Changing a helical minibinder against prephenate dehydrogenase, one residue at a time

The target was prephenate dehydrogenase from Alteromonadaceae, an enzyme of tyrosine biosynthesis; the chain used here may be only one domain of it. The binder was a small protein of 84 residues. All the structures and all the shifts in binding described here were computed, and none was measured at the bench.

The target chain reads: MSKIIEALNENLRVIYRKSVDADAALNTLQAKGKGKFDSVFVDGSGFTTRNKRFGPYVEELAGEVAQLVDADPSTLNKELPAIVKKIELLLTTLTQFKKTVS

The starting binder reads: SSRRKRRAAEELRQLLEELMARAERLRRRIRELEEEEGGGPEERRELEEARIEAYEEFLEVLLQIIEVLIEIYRELAEEEEEEQ

Co-folded model of the target and the binder:
């Protein structure tokens, strides 16, 4: 497994753990009747998913990373910009969500 | 003690600044490598590998930034409790 794939997977593991906690918090808020829930991300994020929870976005991203295992350098260079943007978006959003909900 | 906590918090903020500056240099390097026109096929392959390496480093730095941010948020929350 290449170093780039290991780096992507490490970021995914962190994102996954944070998304589980965030979705649990969202479930609690919804059970209390608090607020309205729009999709986590809107147009422009690069995700095809539209969902009120983080989990489905993490699943889409994980699938994209899985397709890069064994990719040649040309394919990696083509796909990495979008994948890294999604990773950064998820990590920063999950971190900010934790700060505001805590 | 409060004095030790202030030194630790200041060290965390300094580390965050260094990590964010490094992330910004990596973003700039990635853009430069993408915009650079290779002369021949070997130079293009070298550019591709350099971009991949820059992304590897960026992903590592990104996680370090997130960890430092979380620790800073914990220190701020503790300061608020002590000030009450």
């Amino acid at each position: 497994m290449s170093k780039i794939i290991e780096a992507l997977n490490e970021n995914l593991r962190v994102i996954y753990r944070k998304s589980v906690d965030a979705d649990a918090a969202l479930n609690t808020l919804q059970a209390k009747g608090k607020g309205k829930f729009d999709s986590v991300f809107v147009d422009g994020s690069g995700f095809t998913t539209r969902n009120k929870r983080f989990g489905p976005y993490v699943e889409e991203l994980a699938g994209e990373v899985a397709q890069l295992v064994d990719a040649d350098p040309s394919t990696l260079n083509k796909e990495l910009p979008a994948i890294v943007k999604k990773i950064e978006l998820l990590l920063t959003t999950l971190t900010q969500f934790k700060k505001t909900v805590s | 003690s409060s004095r030790r906590k202030r030194r630790a918090a200041e060290e965390l903020r300094q580390l965050l600044e260094e990590l964010m500056a490094r992330a910004e240099r990596l973003r700039r390097r990635i853009r430069e490598l993408e915009e650079e026109e290779g002369g021949g096929p070997e130079e293009r392959r070298e550019l591709e590998e350099a971009r991949i390496e820059a992304y590897e480093e960026f992903l590592e730095v990104l996680l370090q930034i997130i960890e430092v941010l979380i620790e800073i948020y914990r220190e701020l929350a503790e300061e608020e409790e002590e000030e009450q």

The starting design laid its long second helix along a helical surface of the target. One side of that surface is formed by target residues between Lys3 and Lys18, the other by residues between Pro73 and Lys99. Near the beginning of the contact, the binder's Glu48 touched Ser74 and Asn77, and its backbone hydrogen-bonded to Asn77. Glu56 reached Lys3 and Ile4, with its side chain hydrogen-bonded to the backbone of Ile4. Leu59 sat in the middle, against Ala7, Leu8, Asn11, Val84 and Ile87, and its backbone hydrogen-bonded to Asn11. Further along, Ile66 rested on Leu91 and Tyr73 on Thr95 and Lys99. The first helix contributed one clear contact, a salt bridge from Arg27 to the target's Glu88. This was the first working design, and each new design was compared with whichever working design stood at the time.

The first design carried the change Leu63 to His. In the working design, Leu63 lay on the second helix and packed against Glu10, Asn11 and Val14 of the target. The His63 variant was predicted to lose a great deal of affinity, so Leu63 stayed. The histidine made only slight contact with those three residues, and the neighboring Leu59 no longer packed on Asn11. Histidine is more polar than leucine, and it probably filled this partly greasy spot less well.

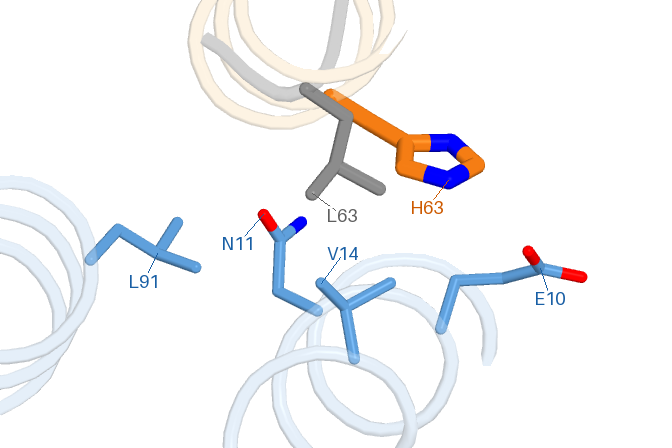
Leu63 to His, with the old side chain in gray, the new one in orange and the target's Glu10, Asn11, Val14 and Leu91 in blue. In every panel, a dashed line is a polar contact in that particular model; only those that persist from model to model count as bonds in the text.

The next design put an acid at the same place, Leu63 to Asp, again replacing the leucine that packed on Glu10, Asn11 and Val14. The change seemed to hurt badly in the prediction, and the working design was kept. Asp63 came close to the target's Glu10, which carries the same negative charge, and Leu59 again lost its packing on Asn11. Repulsion between the two acids is a likely part of the cost, along with the loss of a nonpolar side chain.

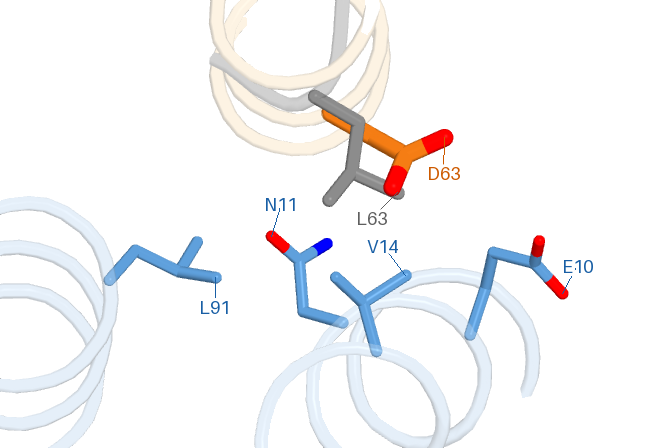
Leu63 to Asp, shown beside Glu10, Asn11, Val14 and Leu91 of the target.

A third design at this position tried the opposite charge, Leu63 to Arg, in place of the same leucine contacts. Taken alone, the Arg63 variant might well bind the target far less tightly than the working design, according to the prediction, and it was not carried forward. Although arginine could in principle pair with Glu10, no salt bridge appeared, and the side chain hardly met Glu10, Asn11 or Val14. Leu59 lost Asn11 once more, while Leu69 of the binder gained a contact with Thr95. The likely reason is that a long, charged side chain could not replace the snug nonpolar packing of leucine.

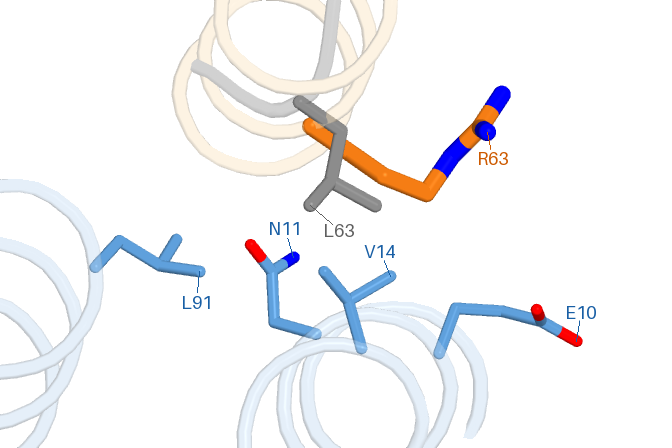
Leu63 to Arg, with the target's Glu10, Asn11, Val14 and Leu91.

Attention then moved two turns back along the second helix, with the change Tyr55 to Val. Tyr55 packed on Leu80, Pro81 and Val84 of the target. The Val55 variant was expected to lose much of its affinity, and Tyr55 was retained. The prediction could not settle the variant reliably on the target, so there are no new contacts to interpret. Valine is much smaller than tyrosine and has no aromatic ring, which may have left this patch poorly covered.

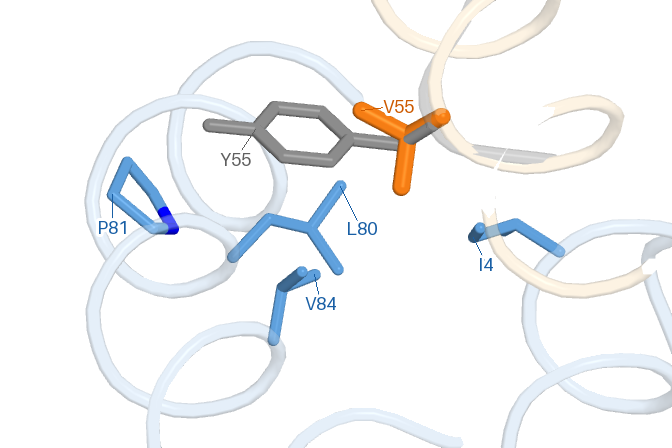
Tyr55 to Val, with Ile4, Leu80, Pro81 and Val84 of the target.

The next design changed Ile52 to Phe. Ile52 sat one turn before Tyr55 and packed on the target's Ile4, Pro73 and Leu76. The change seemed to hurt, and by a large margin in the prediction, so the isoleucine stayed. Phe52 still touched Pro73 and Leu76, but it gave up Ile4 and leaned on Asn77 and Leu80 instead. Around it, Glu48 lost its packing on Ser74 and its backbone hydrogen bond to Asn77, and Leu59 lost its backbone hydrogen bond to Asn11; Leu69 gained Thr95. The bulkier ring probably did not fit where the isoleucine had, and the nearby contacts shifted with it.

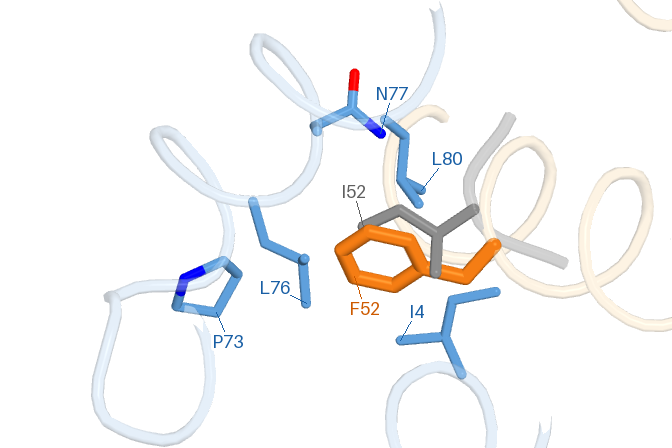
Ile52 to Phe, with the target's Ile4, Pro73, Leu76, Asn77 and Leu80.

Position 55 came up again with the change Tyr55 to Glu, replacing the ring that lay on Leu80, Pro81 and Val84. Taken alone, the Glu55 variant might well bind far less tightly than the working design, by the prediction, and it was dropped. Once more no dependable placement on the target emerged, so its contacts cannot be described. A negative charge facing two aliphatic residues and a proline is a plausible cause.

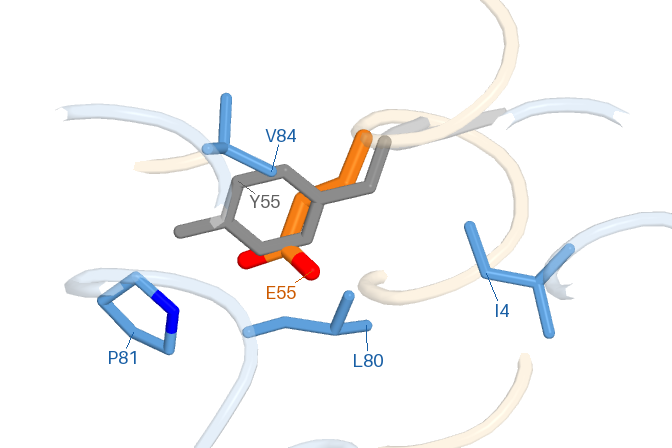
Tyr55 to Glu, with the variant laid onto the earlier design's pose beside Ile4, Leu80, Pro81 and Val84 of the target.

The following design made a mild substitution, Leu62 to Met. Leu62 was on the second helix, next to Leu63, and packed on the target's Glu88 and Leu91. The Met62 variant was predicted to lose affinity, a plain loss rather than a drastic one, and Leu62 was kept. Methionine still packed on Glu88 but no longer on Leu91, and the backbone hydrogen bond from Leu59 to Asn11 disappeared. Methionine is nonpolar too, so the difference probably lies in its longer, more flexible shape.

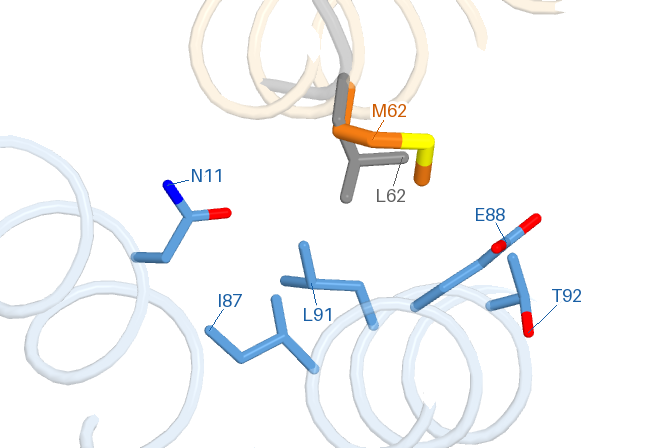
Leu62 to Met, shown with Asn11, Ile87, Glu88, Leu91 and Thr92 of the target.

Next came a change on the first helix, Ala9 to Ile. Ala9 had no steady contact with the target. The change seemed to do nothing of note to the predicted binding, and the working design went on unaltered. Ile9 made no steady contact either, which fits a position outside the interface.

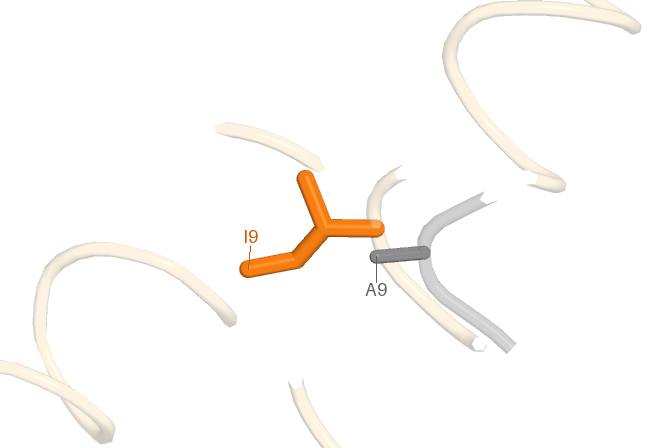
Ala9 to Ile on the binder's first helix, where no target residue is close enough to be drawn.

Tyr55 was then changed to Gln, an uncharged polar residue, in place of the tyrosine packed on Leu80, Pro81 and Val84. Taken alone, the Gln55 variant might well bind the target far less tightly than the working design, again as a prediction, and Tyr55 remained. The variant had no trustworthy position on the target, so what Gln55 would touch is unknown. Since glutamine has no charge, charge alone cannot account for the losses here; the missing aromatic ring may matter.

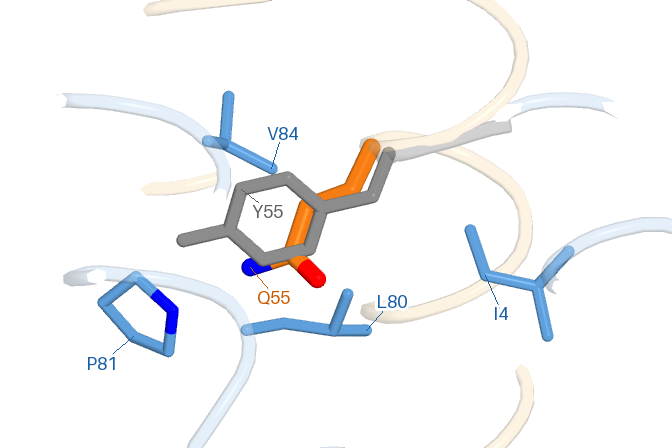
Tyr55 to Gln, with the variant laid onto the earlier design's pose near the target's Ile4, Leu80, Pro81 and Val84.

The next design changed Leu62 to Tyr, where leucine packed on Glu88 and Leu91. The Tyr62 variant was predicted to lose affinity, again plainly but not severely, and the leucine was kept. On paper the tyrosine looked well engaged: it packed on both Glu88 and Leu91 and added a hydrogen bond to Thr92, while Phe58 of the binder gained Glu88. The backbone hydrogen bond from Leu59 to Asn11 was lost, however. That loss may have contributed, but the contacts do not fully explain the result.

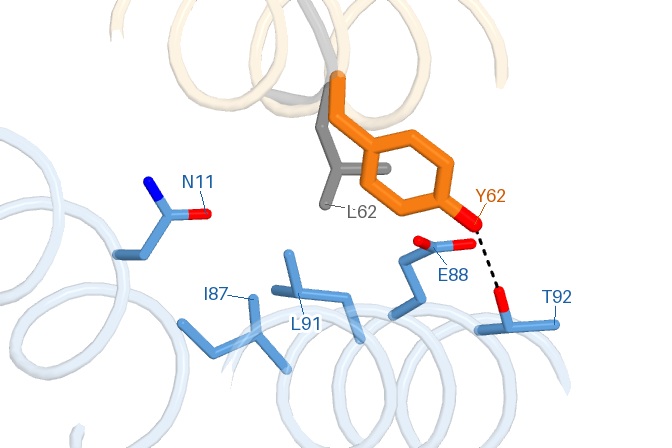
Leu62 to Tyr, with Asn11, Ile87, Glu88, Leu91 and Thr92 of the target.

Another design changed Arg51 to Val. Arg51 lay near the start of the contact on the second helix, where it packed on the target's Asn77 and hydrogen-bonded to it. The change seemed to help, with a plain gain in predicted binding, and Val51 became part of the working design. Valine kept the packing on Asn77 but gave up the hydrogen bond, so the contacts alone do not show where the gain came from. A smaller, uncharged side chain may simply be easier to accommodate beside Asn77.

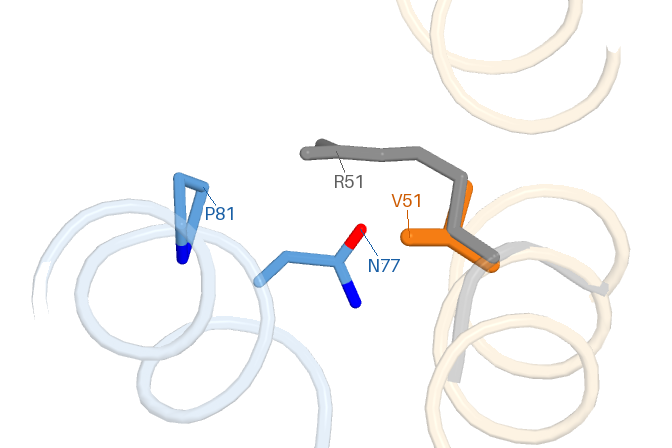
Arg51 to Val, with the target's Asn77 and Pro81.

With Val51 in place, the next design changed Leu63 to Lys. In this working design, Leu63 packed on Leu91 as well as on Glu10, Asn11 and Val14. Taken alone, the Lys63 variant might well bind far less tightly than the working design, by the prediction, and it was set aside. Lys63 did form a salt bridge with Glu10, and Leu69 and Ile70 gained contacts with Thr95 and Lys18. Against that, Leu59 lost its packing on Asn11, and the binder's Glu60 came near Glu10, acid against acid. The salt bridge evidently did not make up for the lost leucine packing in the prediction.

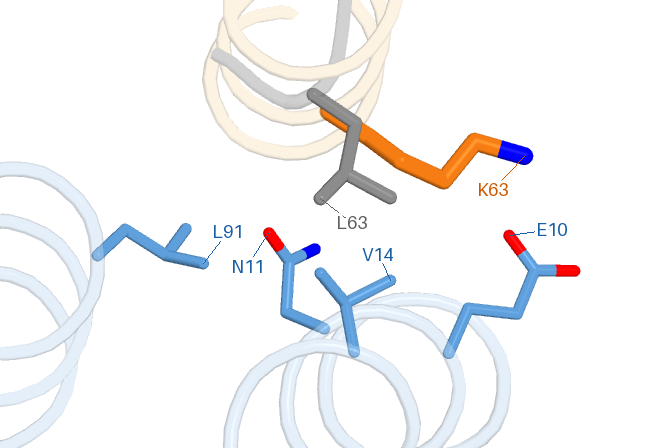
Leu63 to Lys, with the target's Glu10, Asn11, Val14 and Leu91.

The next design made the smallest change yet at position 55, Tyr55 to Phe, which keeps the ring and removes only the hydroxyl. The tyrosine still packed on Leu80, Pro81 and Val84. The Phe55 variant was predicted to lose a great deal of affinity, and Tyr55 stayed. As with the other substitutions here, the variant found no reliable pose. The ring by itself was apparently not enough, and the hydroxyl seems to matter, though no contact seen for Tyr55 explains how.

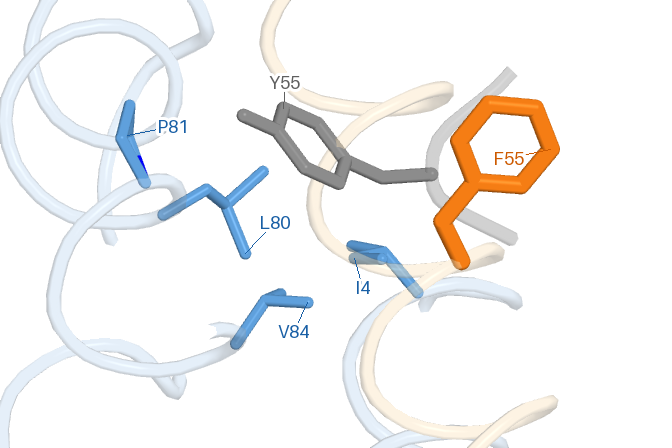
Tyr55 to Phe, with the variant laid onto the earlier design's pose beside Ile4, Leu80, Pro81 and Val84 of the target.

Leu62 to Met was then tried again, this time alongside Val51. Leu62 still packed on Glu88 and Leu91. The change seemed to hurt, a plain loss in the prediction as before, and Leu62 was kept. Met62 again held Glu88 and let go of Leu91. This time no other contact was lost, which makes the weaker hold on Leu91 the likeliest reason.

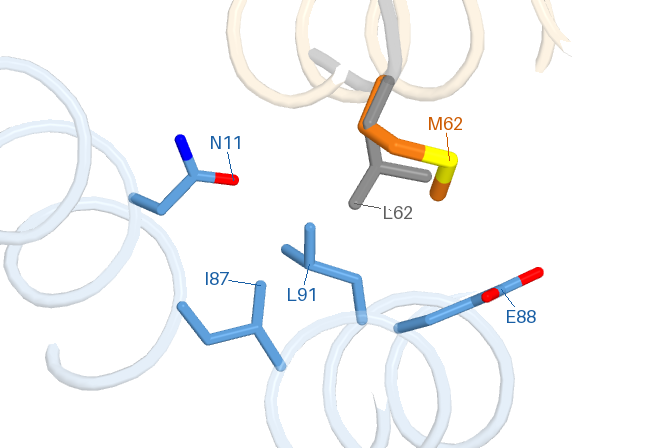
Leu62 to Met in the design carrying Val51, with the target's Asn11, Ile87, Glu88 and Leu91.

The next design changed Ile70 to Asp. Ile70 sat toward the far end of the second helix and made only glancing contact with the target's Lys18 and Thr95. Taken alone, the Asp70 variant might well bind the target more tightly than the working design, a plain predicted gain, and it was carried forward together with Val51. Asp70 formed a salt bridge with Lys18. Pairing an acid with that lysine is the likely source of the improvement.

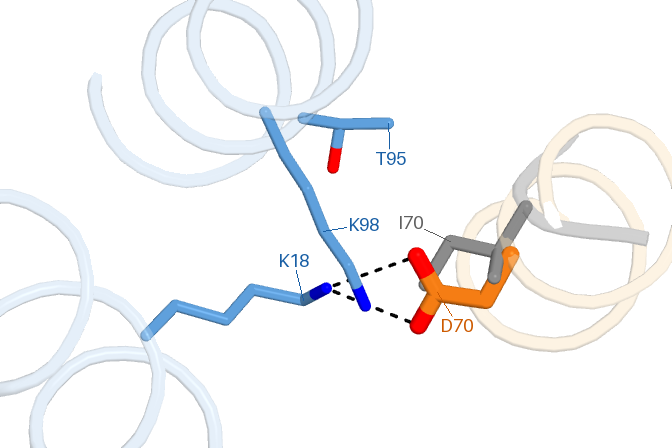
Ile70 to Asp, shown with Lys18, Thr95 and Lys98 of the target.

One more design, built on Val51 and Asp70, changed Leu62 to Phe, where leucine packed on Glu88 and Leu91. The Phe62 variant was predicted to keep about the same affinity as the working design, so it was not adopted. Phe62 held both Glu88 and Leu91 and added Ile87, and Arg27 gained Pro81. In exchange, Arg27 lost its salt bridge with Glu88, and Glu48 lost both its packing on Asn77 and its backbone hydrogen bond to it. The extra nonpolar contact may have roughly offset those losses.

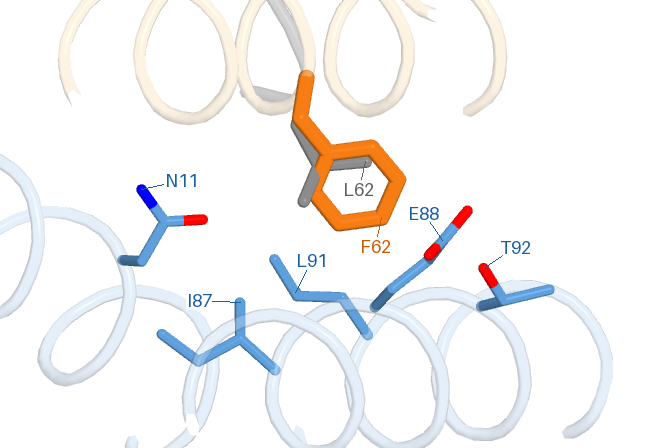
Leu62 to Phe, with the target's Asn11, Ile87, Glu88, Leu91 and Thr92.

The best design of the run was therefore the one carrying Arg51 to Val and Ile70 to Asp. It was predicted to bind far more tightly than the starting design, with a confidently placed interface.

The final binder reads: SSRRKRRAAEELRQLLEELMARAERLRRRIRELEEEEGGGPEERRELEEAVIEAYEEFLEVLLQIIEVLDEIYRELAEEEEEEQ

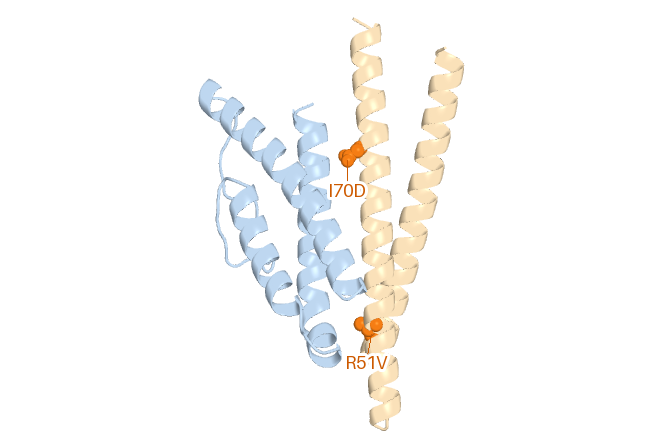
The whole final complex, with the target in pale blue, the binder in pale orange and the side chains that differ from the start as orange spheres.

For this target, the predictions favor a long helix that offers nonpolar side chains along its middle and well-placed charges toward its edges. Position 63 needs leucine, or at least nothing polar or charged, against Glu10, Asn11 and Val14: histidine, aspartate, arginine and lysine all fell far short, even when lysine paired with Glu10. Position 55 favored tyrosine over everything tried. Valine, glutamate, glutamine and phenylalanine all lost heavily, so both the ring and the hydroxyl appear to count, for reasons the contacts leave open. Position 52 favored isoleucine against Ile4, Pro73 and Leu76, and the larger phenylalanine is best avoided there. At position 62, leucine and phenylalanine came out about level, while methionine and tyrosine were worse; a nonpolar side chain that keeps its hold on Leu91 is the safer choice.

Beside Asn77, at position 51, small and nonpolar valine was preferred to arginine, even at the cost of a hydrogen bond. Near Lys18, at position 70, an acid was preferred to isoleucine. Together with the repulsion suspected between Asp63 and Glu10, this argues for matching charge to the nearest target residue, but not for giving up nonpolar packing to do it. Leu59, Glu56 and Arg27 also make notable contacts in the final design, but they were never changed, so how much each one matters remains untested.